Mutations in a minibinder against a putative pre-16S rRNA nuclease

The starting design is a 94-residue minibinder that rests mainly by its fifth and sixth helices against a putative pre-16S rRNA nuclease from the Bacteroidota/Chlorobiota group. All structures and outcomes here come from computational prediction, and none has been measured in an experiment.

Target sequence: MVSKYLGIDYGLKRVGIAVSDEGKTISFSRTTFENDSNLFDKILNICREDLISKIIIGLPVKLNSEDTHITQSVKTFSAELKDFLNKQNIFPDFFFIDERYTSSLAQSYITESVKSKKKRKNKSLTDSISAQIILQDFLDREKNLTN

Starting binder sequence: MSLFELLDKHEPDLSDRVEKYLSEDTIEFLGKIYKEHGNDPEKIFEELIKYAKRSKNINLEQIQNTFRIARHRGRSPEKVFLYLVAALVENEKQ

The predicted pose of the binder on its target:
Amino acid sequence: MVSKYLGIDYGLKRVGIAVSDEGKTISFSRTTFENDSNLFDKILNICREDLISKIIIGLPVKLNSEDTHITQSVKTFSAELKDFLNKQNIFPDFFFIDERYTSSLAQSYITESVKSKKKRKNKSLTDSISAQIILQDFLDREKNLTN
Amino acid sequence: MSLFELLDKHEPDLSDRVEKYLSEDTIEFLGKIYKEHGNDPEKIFEELIKYAKRSKNINLEQIQNTFRIARHRGRSPEKVFLYLVAALVENEKQ
Repeated sequence: MVSKYLGIDYGLKRVGIAVSDEGKTISFSRTTFENDSNLFDKILNICREDLISKIIIGLPVKLNSEDTHITQSVKTFSAELKDFLNKQNIFPDFFFIDERYTSSLAQSYITESVKSKKKRKNKSLTDSISAQIILQDFLDREKNLTN
Repeated sequence: MSLFELLDKHEPDLSDRVEKYLSEDTIEFLGKIYKEHGNDPEKIFEELIKYAKRSKNINLEQIQNTFRIARHRGRSPEKVFLYLVAALVENEKQ
């Protein structure tokens, strides 16, 4: 059984999801969930299906930490998700990654690569690509530390 | 450096997965484009896309996303190539 990593771009309305390959070399955008009462169950299902051993969450930190309400929402989400998964006998490690530029990068990528104007304005697509970028940054850092 | 020498040096578990999941034709193709274009990630990407278009089973969008993120982040040509190989392996698994 080979584990994978889960990347999360947490938002108050929507949550972007990415998953790594088994080799932890690359990340893939997976989906976007509504941030509703079913969110934790949906994340649990991914954790079981993909044998998630690490969860990486984007943390929106400003230069002077002015956006503390959003930062606290992410930290609260992480703590509640961890408690929920632990009660289901799932114990992934949790990590935060600085996401200050991930949405801008995701939007720039969508503008360059997606031809449909309707798809380019789709917030769900942006959120899942942001999660992919967050997870990819973690994967790259983990391997560089071992080199 | 050959394909497997590169893989074994940088990503030994990817090397094993390449042998397990990729066909000999795909492995030969990757070796060829790495030998010819190893320091030019744009040419490697172009050749990989041409190859991938011959197969209805390959998720082109995933390969494109992987390449453009790596290039935007300024990843080395070797790391870009390794990412693309990993994307192919994952695609062949499903």

Binder helix 5 lies against the target's helical residues Y109, Q132 and I133 and its strand residue F28, while helix 6 covers target T25, I26 and F28. Salt bridges join binder E11, R17, R73, R75, E90 and K93 to target K143, D21, D137, D140, K4 and E22, respectively. Each step mutates the best design so far, called the parent, and is compared with it.

If we introduce R75F, predicted binding loosens. In the parent, this arginine sits in the loop between helices 5 and 6 and forms a salt bridge with target D140. Phenylalanine cannot pair with a carboxylate in that way, so the lost charge is a plausible cause, although the variant's pose is too uncertain to interpret. The parent is kept.

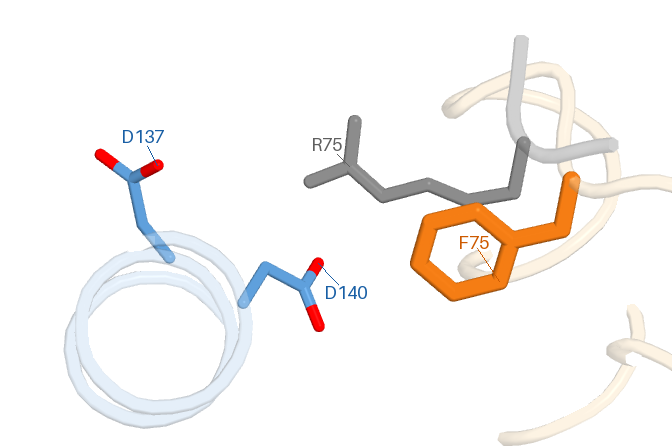
R75F near target D137 and D140, with the old side chain in gray, the new one in orange and target residues in blue. In every panel, a dashed line is a polar contact in that particular model; some don't hold up in repeat predictions, and the text doesn't count them.

The predicted effect of N91M on binding is strongly positive. The asparagine, in helix 6, has no consistent contact with the target, whereas methionine lies against target F28. A flexible nonpolar side chain suits an aromatic ring, which probably explains the gain. Binder Q62 also acquires hydrogen bonding to target S29, while binder N65 loses some contact with target Y109. N91M is carried forward.

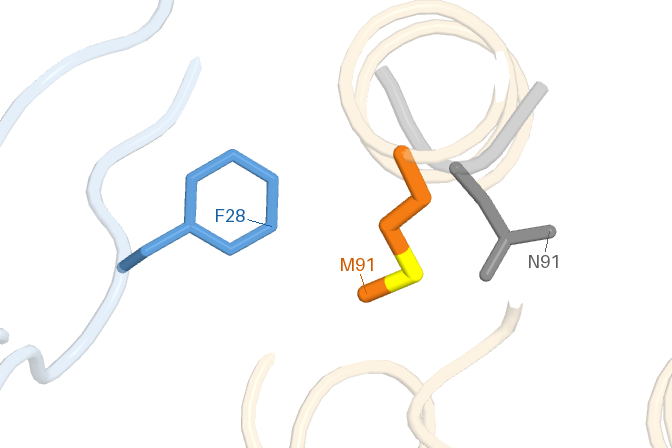
N91M beside target F28.

For R75K, the prediction is essentially no change in binding. Lysine preserves the salt bridge to target D140 and adds a hydrogen bond to the backbone of target L145, but binder Q62 loses its bond to the side chain of target S29. These changes may offset each other, and the parent retains arginine.

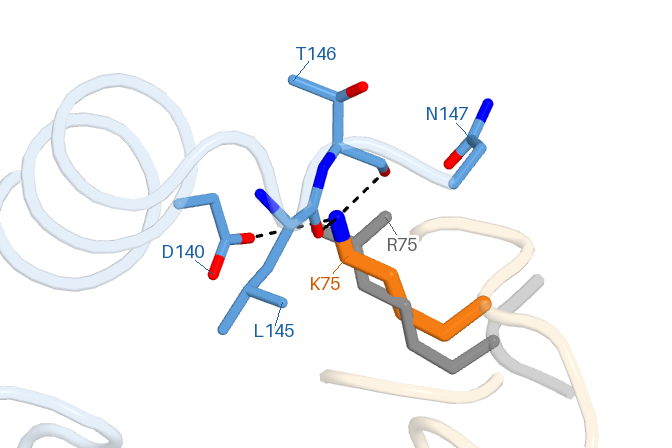
R75K with target D140, L145, T146 and N147.

With E11L+M91Q in place, the binder is predicted to hold the target more loosely. At loop position 11, leucine exchanges a salt bridge with target K143 for simple packing. At 91, glutamine only grazes target F28, which binder A87 also stops touching. Weaker cover of the ring would fit the earlier gain from methionine, but this step cannot separate the mutations. Neither is kept.

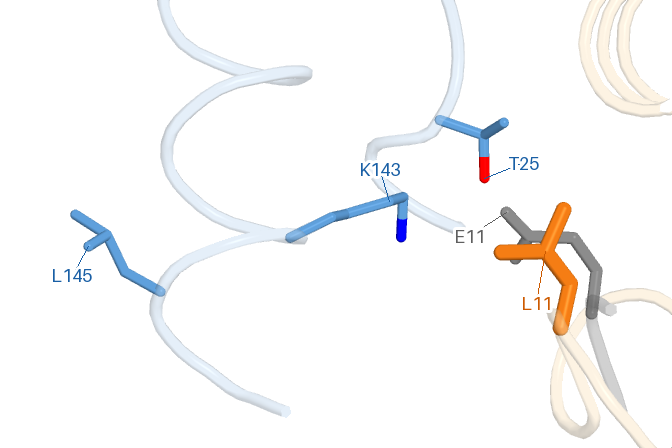
E11L with target T25, K143 and L145.

If we introduce E61L, we expect binding to hold steady. The glutamate, in helix 5, makes no lasting target contact, and leucine only brushes target S113 and L125. The position appears too peripheral for the added hydrophobic surface to be buried, and the parent stays.

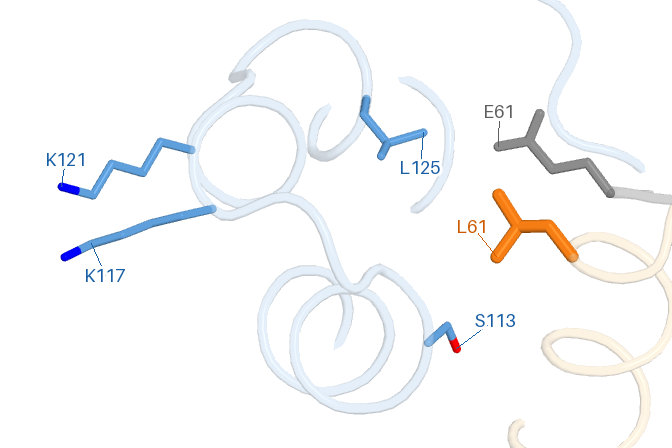
E61L with target S113, K117, K121 and L125.

The computed effect of R17Q on binding is strongly negative. From helix 2, arginine forms a salt bridge with target D21, while the shorter, neutral glutamine scarcely reaches target E22 and G23. Binder M91 also loses contact with target F28, suggesting that the charge pair helps seat the wider interface. R17 is retained.

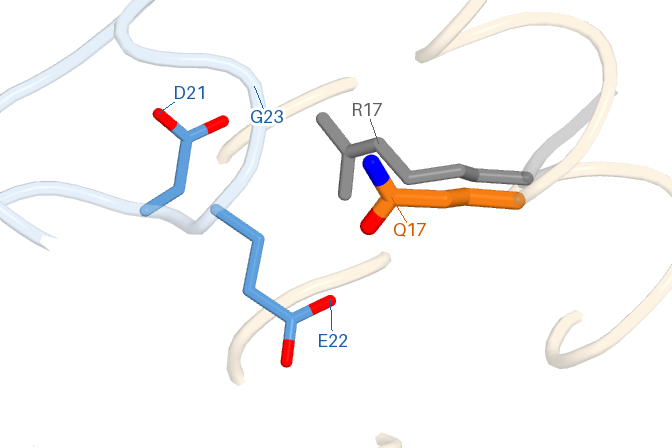
R17Q with target D21, E22 and G23.

For H72M, the prediction is enhanced binding. Histidine at this helix 5 position touches target L105, whereas methionine extends along target S108, Y109 and E112. Its flexible chain probably fits this helical surface better than a rigid, polar ring does. The variant becomes the parent.

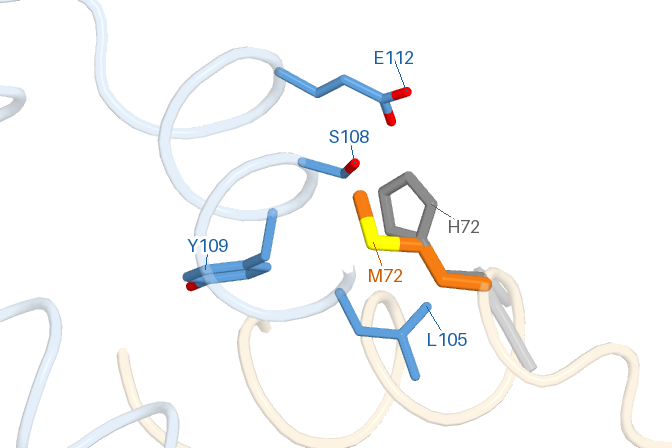
H72M with target L105, S108, Y109 and E112.

With R75K made in this new parent, the binder is predicted to bind more tightly. Lysine again keeps the salt bridge to target D140 and adds a hydrogen bond to the backbone of target L145, this time with no loss elsewhere. That difference may explain why a mutation that was neutral before H72M now helps. K75 is carried forward.

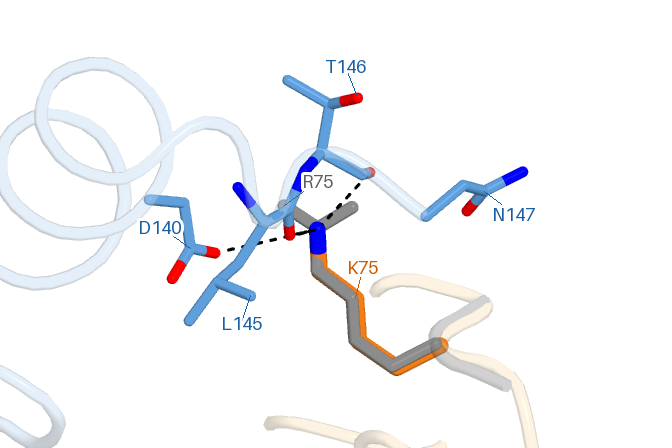
R75K with target D140, L145, T146 and N147.

If we introduce E11S, modelled binding stays about the same. The glutamate hydrogen-bonds to target T25 and forms a salt bridge with target K143, while serine makes only marginal contact with either. Binder Y83 also loses its contact with target T25. These interactions evidently contribute little on balance, and the parent is unchanged.

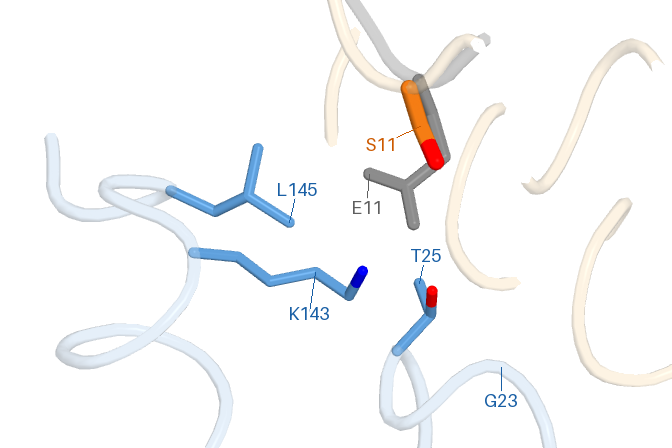
E11S with target G23, T25, K143 and L145.

The predicted effect of K75M on binding is negative. Methionine resembles lysine in shape but lacks its charged amine. It loses both the salt bridge to target D140 and the hydrogen bond to the backbone of target L145. Together with R75F, this suggests that the site needs positive charge more than bulk. Lysine stays.

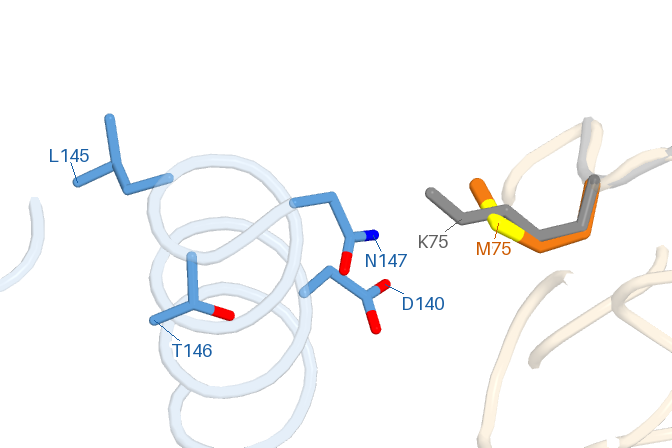
K75M with target D140, L145, T146 and N147.

For N65T, the calculation shows little change in binding. Like asparagine, threonine at this helix 5 position lies against target Y109 and hydrogen-bonds to it, although binder Q62 loses its bond to the backbone of target S29. Either small polar side chain seems adequate, and the parent keeps asparagine.

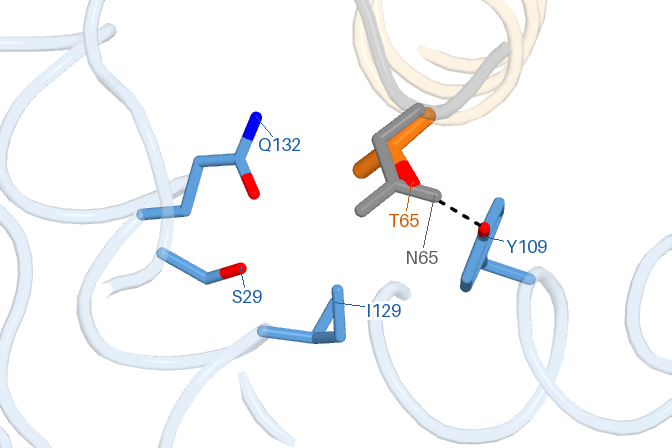
N65T with target S29, Y109, I129 and Q132.

With A87T in place, the binder is expected to bind more loosely. Both alanine and threonine touch target F28 from helix 6, but in the variant binder M91, one turn away, no longer does. The larger, branched side chain probably crowds the space around the ring. Alanine is retained.

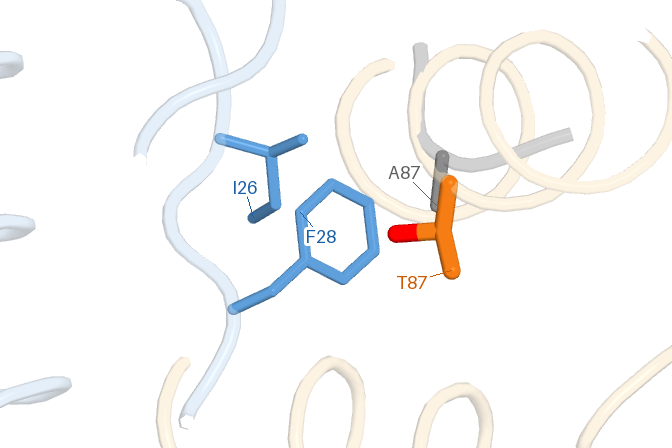
A87T with target I26 and F28.

If we introduce I69M+K75Y, predicted binding becomes much looser. Isoleucine in helix 5 nestles among target Y109, I129, Q132 and I133, of which methionine keeps only Q132 and I133. Tyrosine at 75 hydrogen-bonds to target D140 but gives up the salt bridge and the backbone bond to target L145. New contact between binder Y83 and target Q136 does not compensate. Either mutation could drive the decline, and both are discarded.

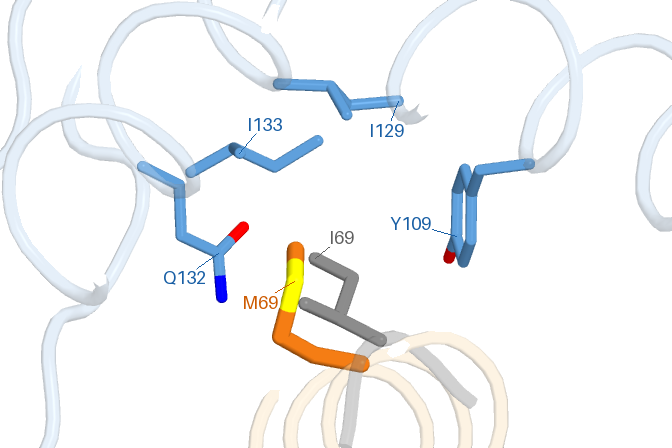
I69M with target Y109, I129, Q132 and I133.

The modelled effect of R17H on binding is strongly negative. Histidine, shorter than arginine and mostly uncharged, loses the salt bridge to target D21 and only skims target E22. As with R17Q, binder M91 leaves target F28. Both results suggest that this acidic loop calls for a long, positive side chain, and R17 remains.

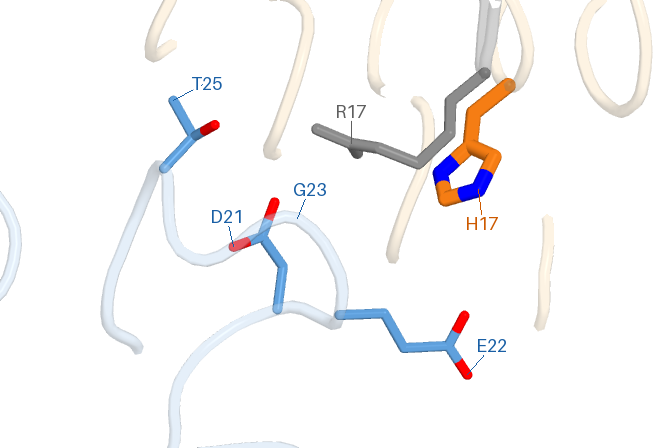
R17H with target D21, E22, G23 and T25.

For I69K, the prediction is greatly reduced binding. The mutation puts a charge where isoleucine meets the largely nonpolar patch of target Y109, I129, Q132 and I133. Burying an unpaired amine is generally costly and is a likely cause, but the variant yields no reliable pose to confirm it. The parent stands.

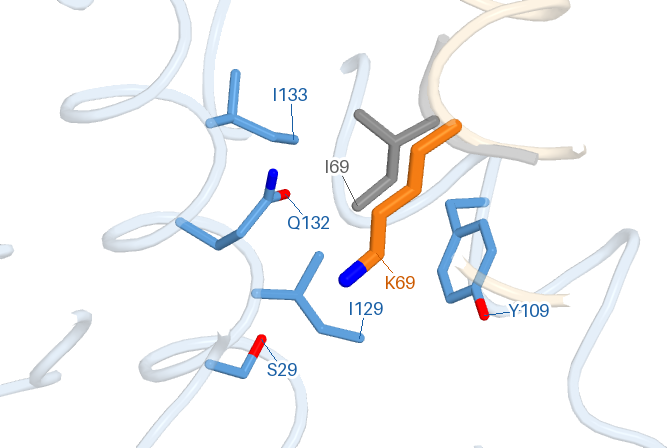
I69K with target S29, Y109, I129, Q132 and I133.

With E90Y in place, the binder is predicted to hold the target more loosely. The glutamate, in helix 6, forms a salt bridge with target K4 and a hydrogen bond to the backbone of target E22. Tyrosine loses both while still touching target D21 and F28, and binder M91 loses contact with that F28 ring. These losses apparently outweigh any relief from charge repulsion with target E22, so E90 is kept.

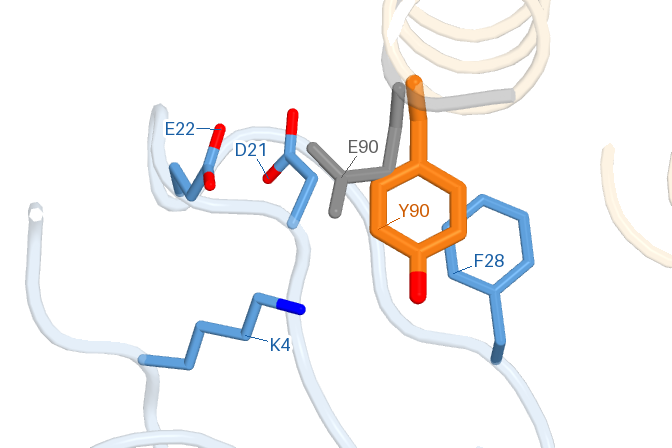
E90Y with target K4, D21, E22 and F28.

If we introduce E11D+T66I, predicted binding tightens. Aspartate preserves glutamate's hydrogen bond to target T25 and salt bridge to target K143. In helix 5, threonine at 66 touches target I26, while isoleucine reaches both I26 and F28 on that strand. The added nonpolar contact is a plausible source of the gain, but neither mutation is tested alone. Both are carried forward.

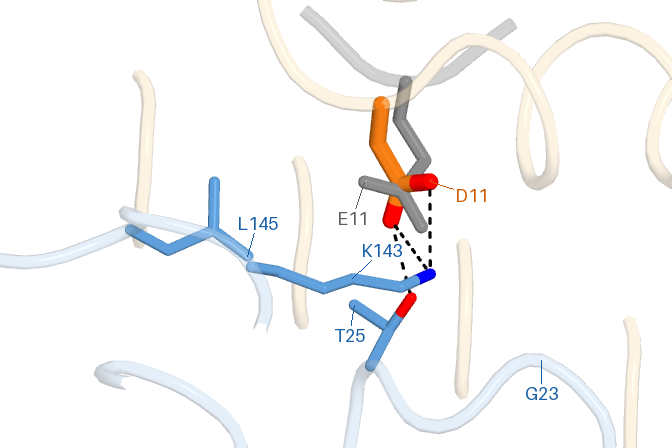
E11D with target G23, T25, K143 and L145.

This variant, E11D+T66I+H72M+R75K+N91M relative to the start, is the best design overall. It is predicted to bind far better than the starting design, and its interface is modelled with confidence.

Final binder sequence: MSLFELLDKHDPDLSDRVEKYLSEDTIEFLGKIYKEHGNDPEKIFEELIKYAKRSKNINLEQIQNIFRIARMRGKSPEKVFLYLVAALVEMEKQ

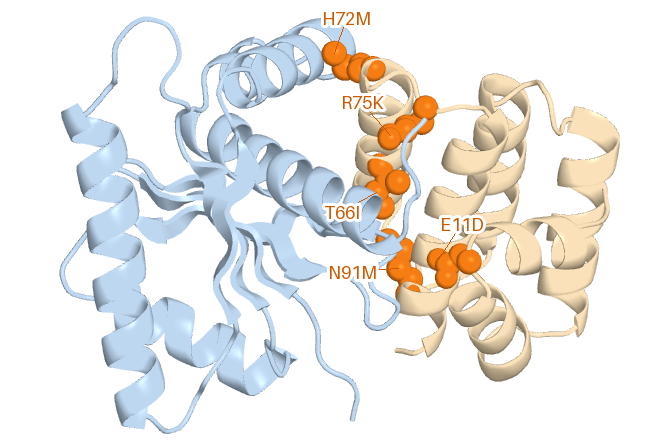
The final complex, with the target in pale blue, the binder in pale orange and the side chains that differ from the start as orange spheres.

For this target, the predictions favor close nonpolar cover of two surfaces. The strand bearing target I26 and F28 is best served by methionine at binder position 91 and a small alanine at 87, with isoleucine at 66 also fitting there. The helical face around target Y109, I129 and I133 suits isoleucine at 69 and methionine at 72, with a small polar residue at 65.

Around these surfaces, the predictions favor complementary charges. Binder position 17 needs arginine facing the target's acidic loop, where it pairs with D21 in earlier models and E22 in the final one. Position 75 needs a positive side chain for target D140, preferably lysine once M72 is present, and position 90 does better with glutamate, which pairs with target K4. Position 11 tolerates serine, and leucine at 61 adds nothing. The changes to avoid are neutral residues at 17 or 75, tyrosine at 90, a charge at 69, and extra bulk at 87 that may displace M91 from the target's F28.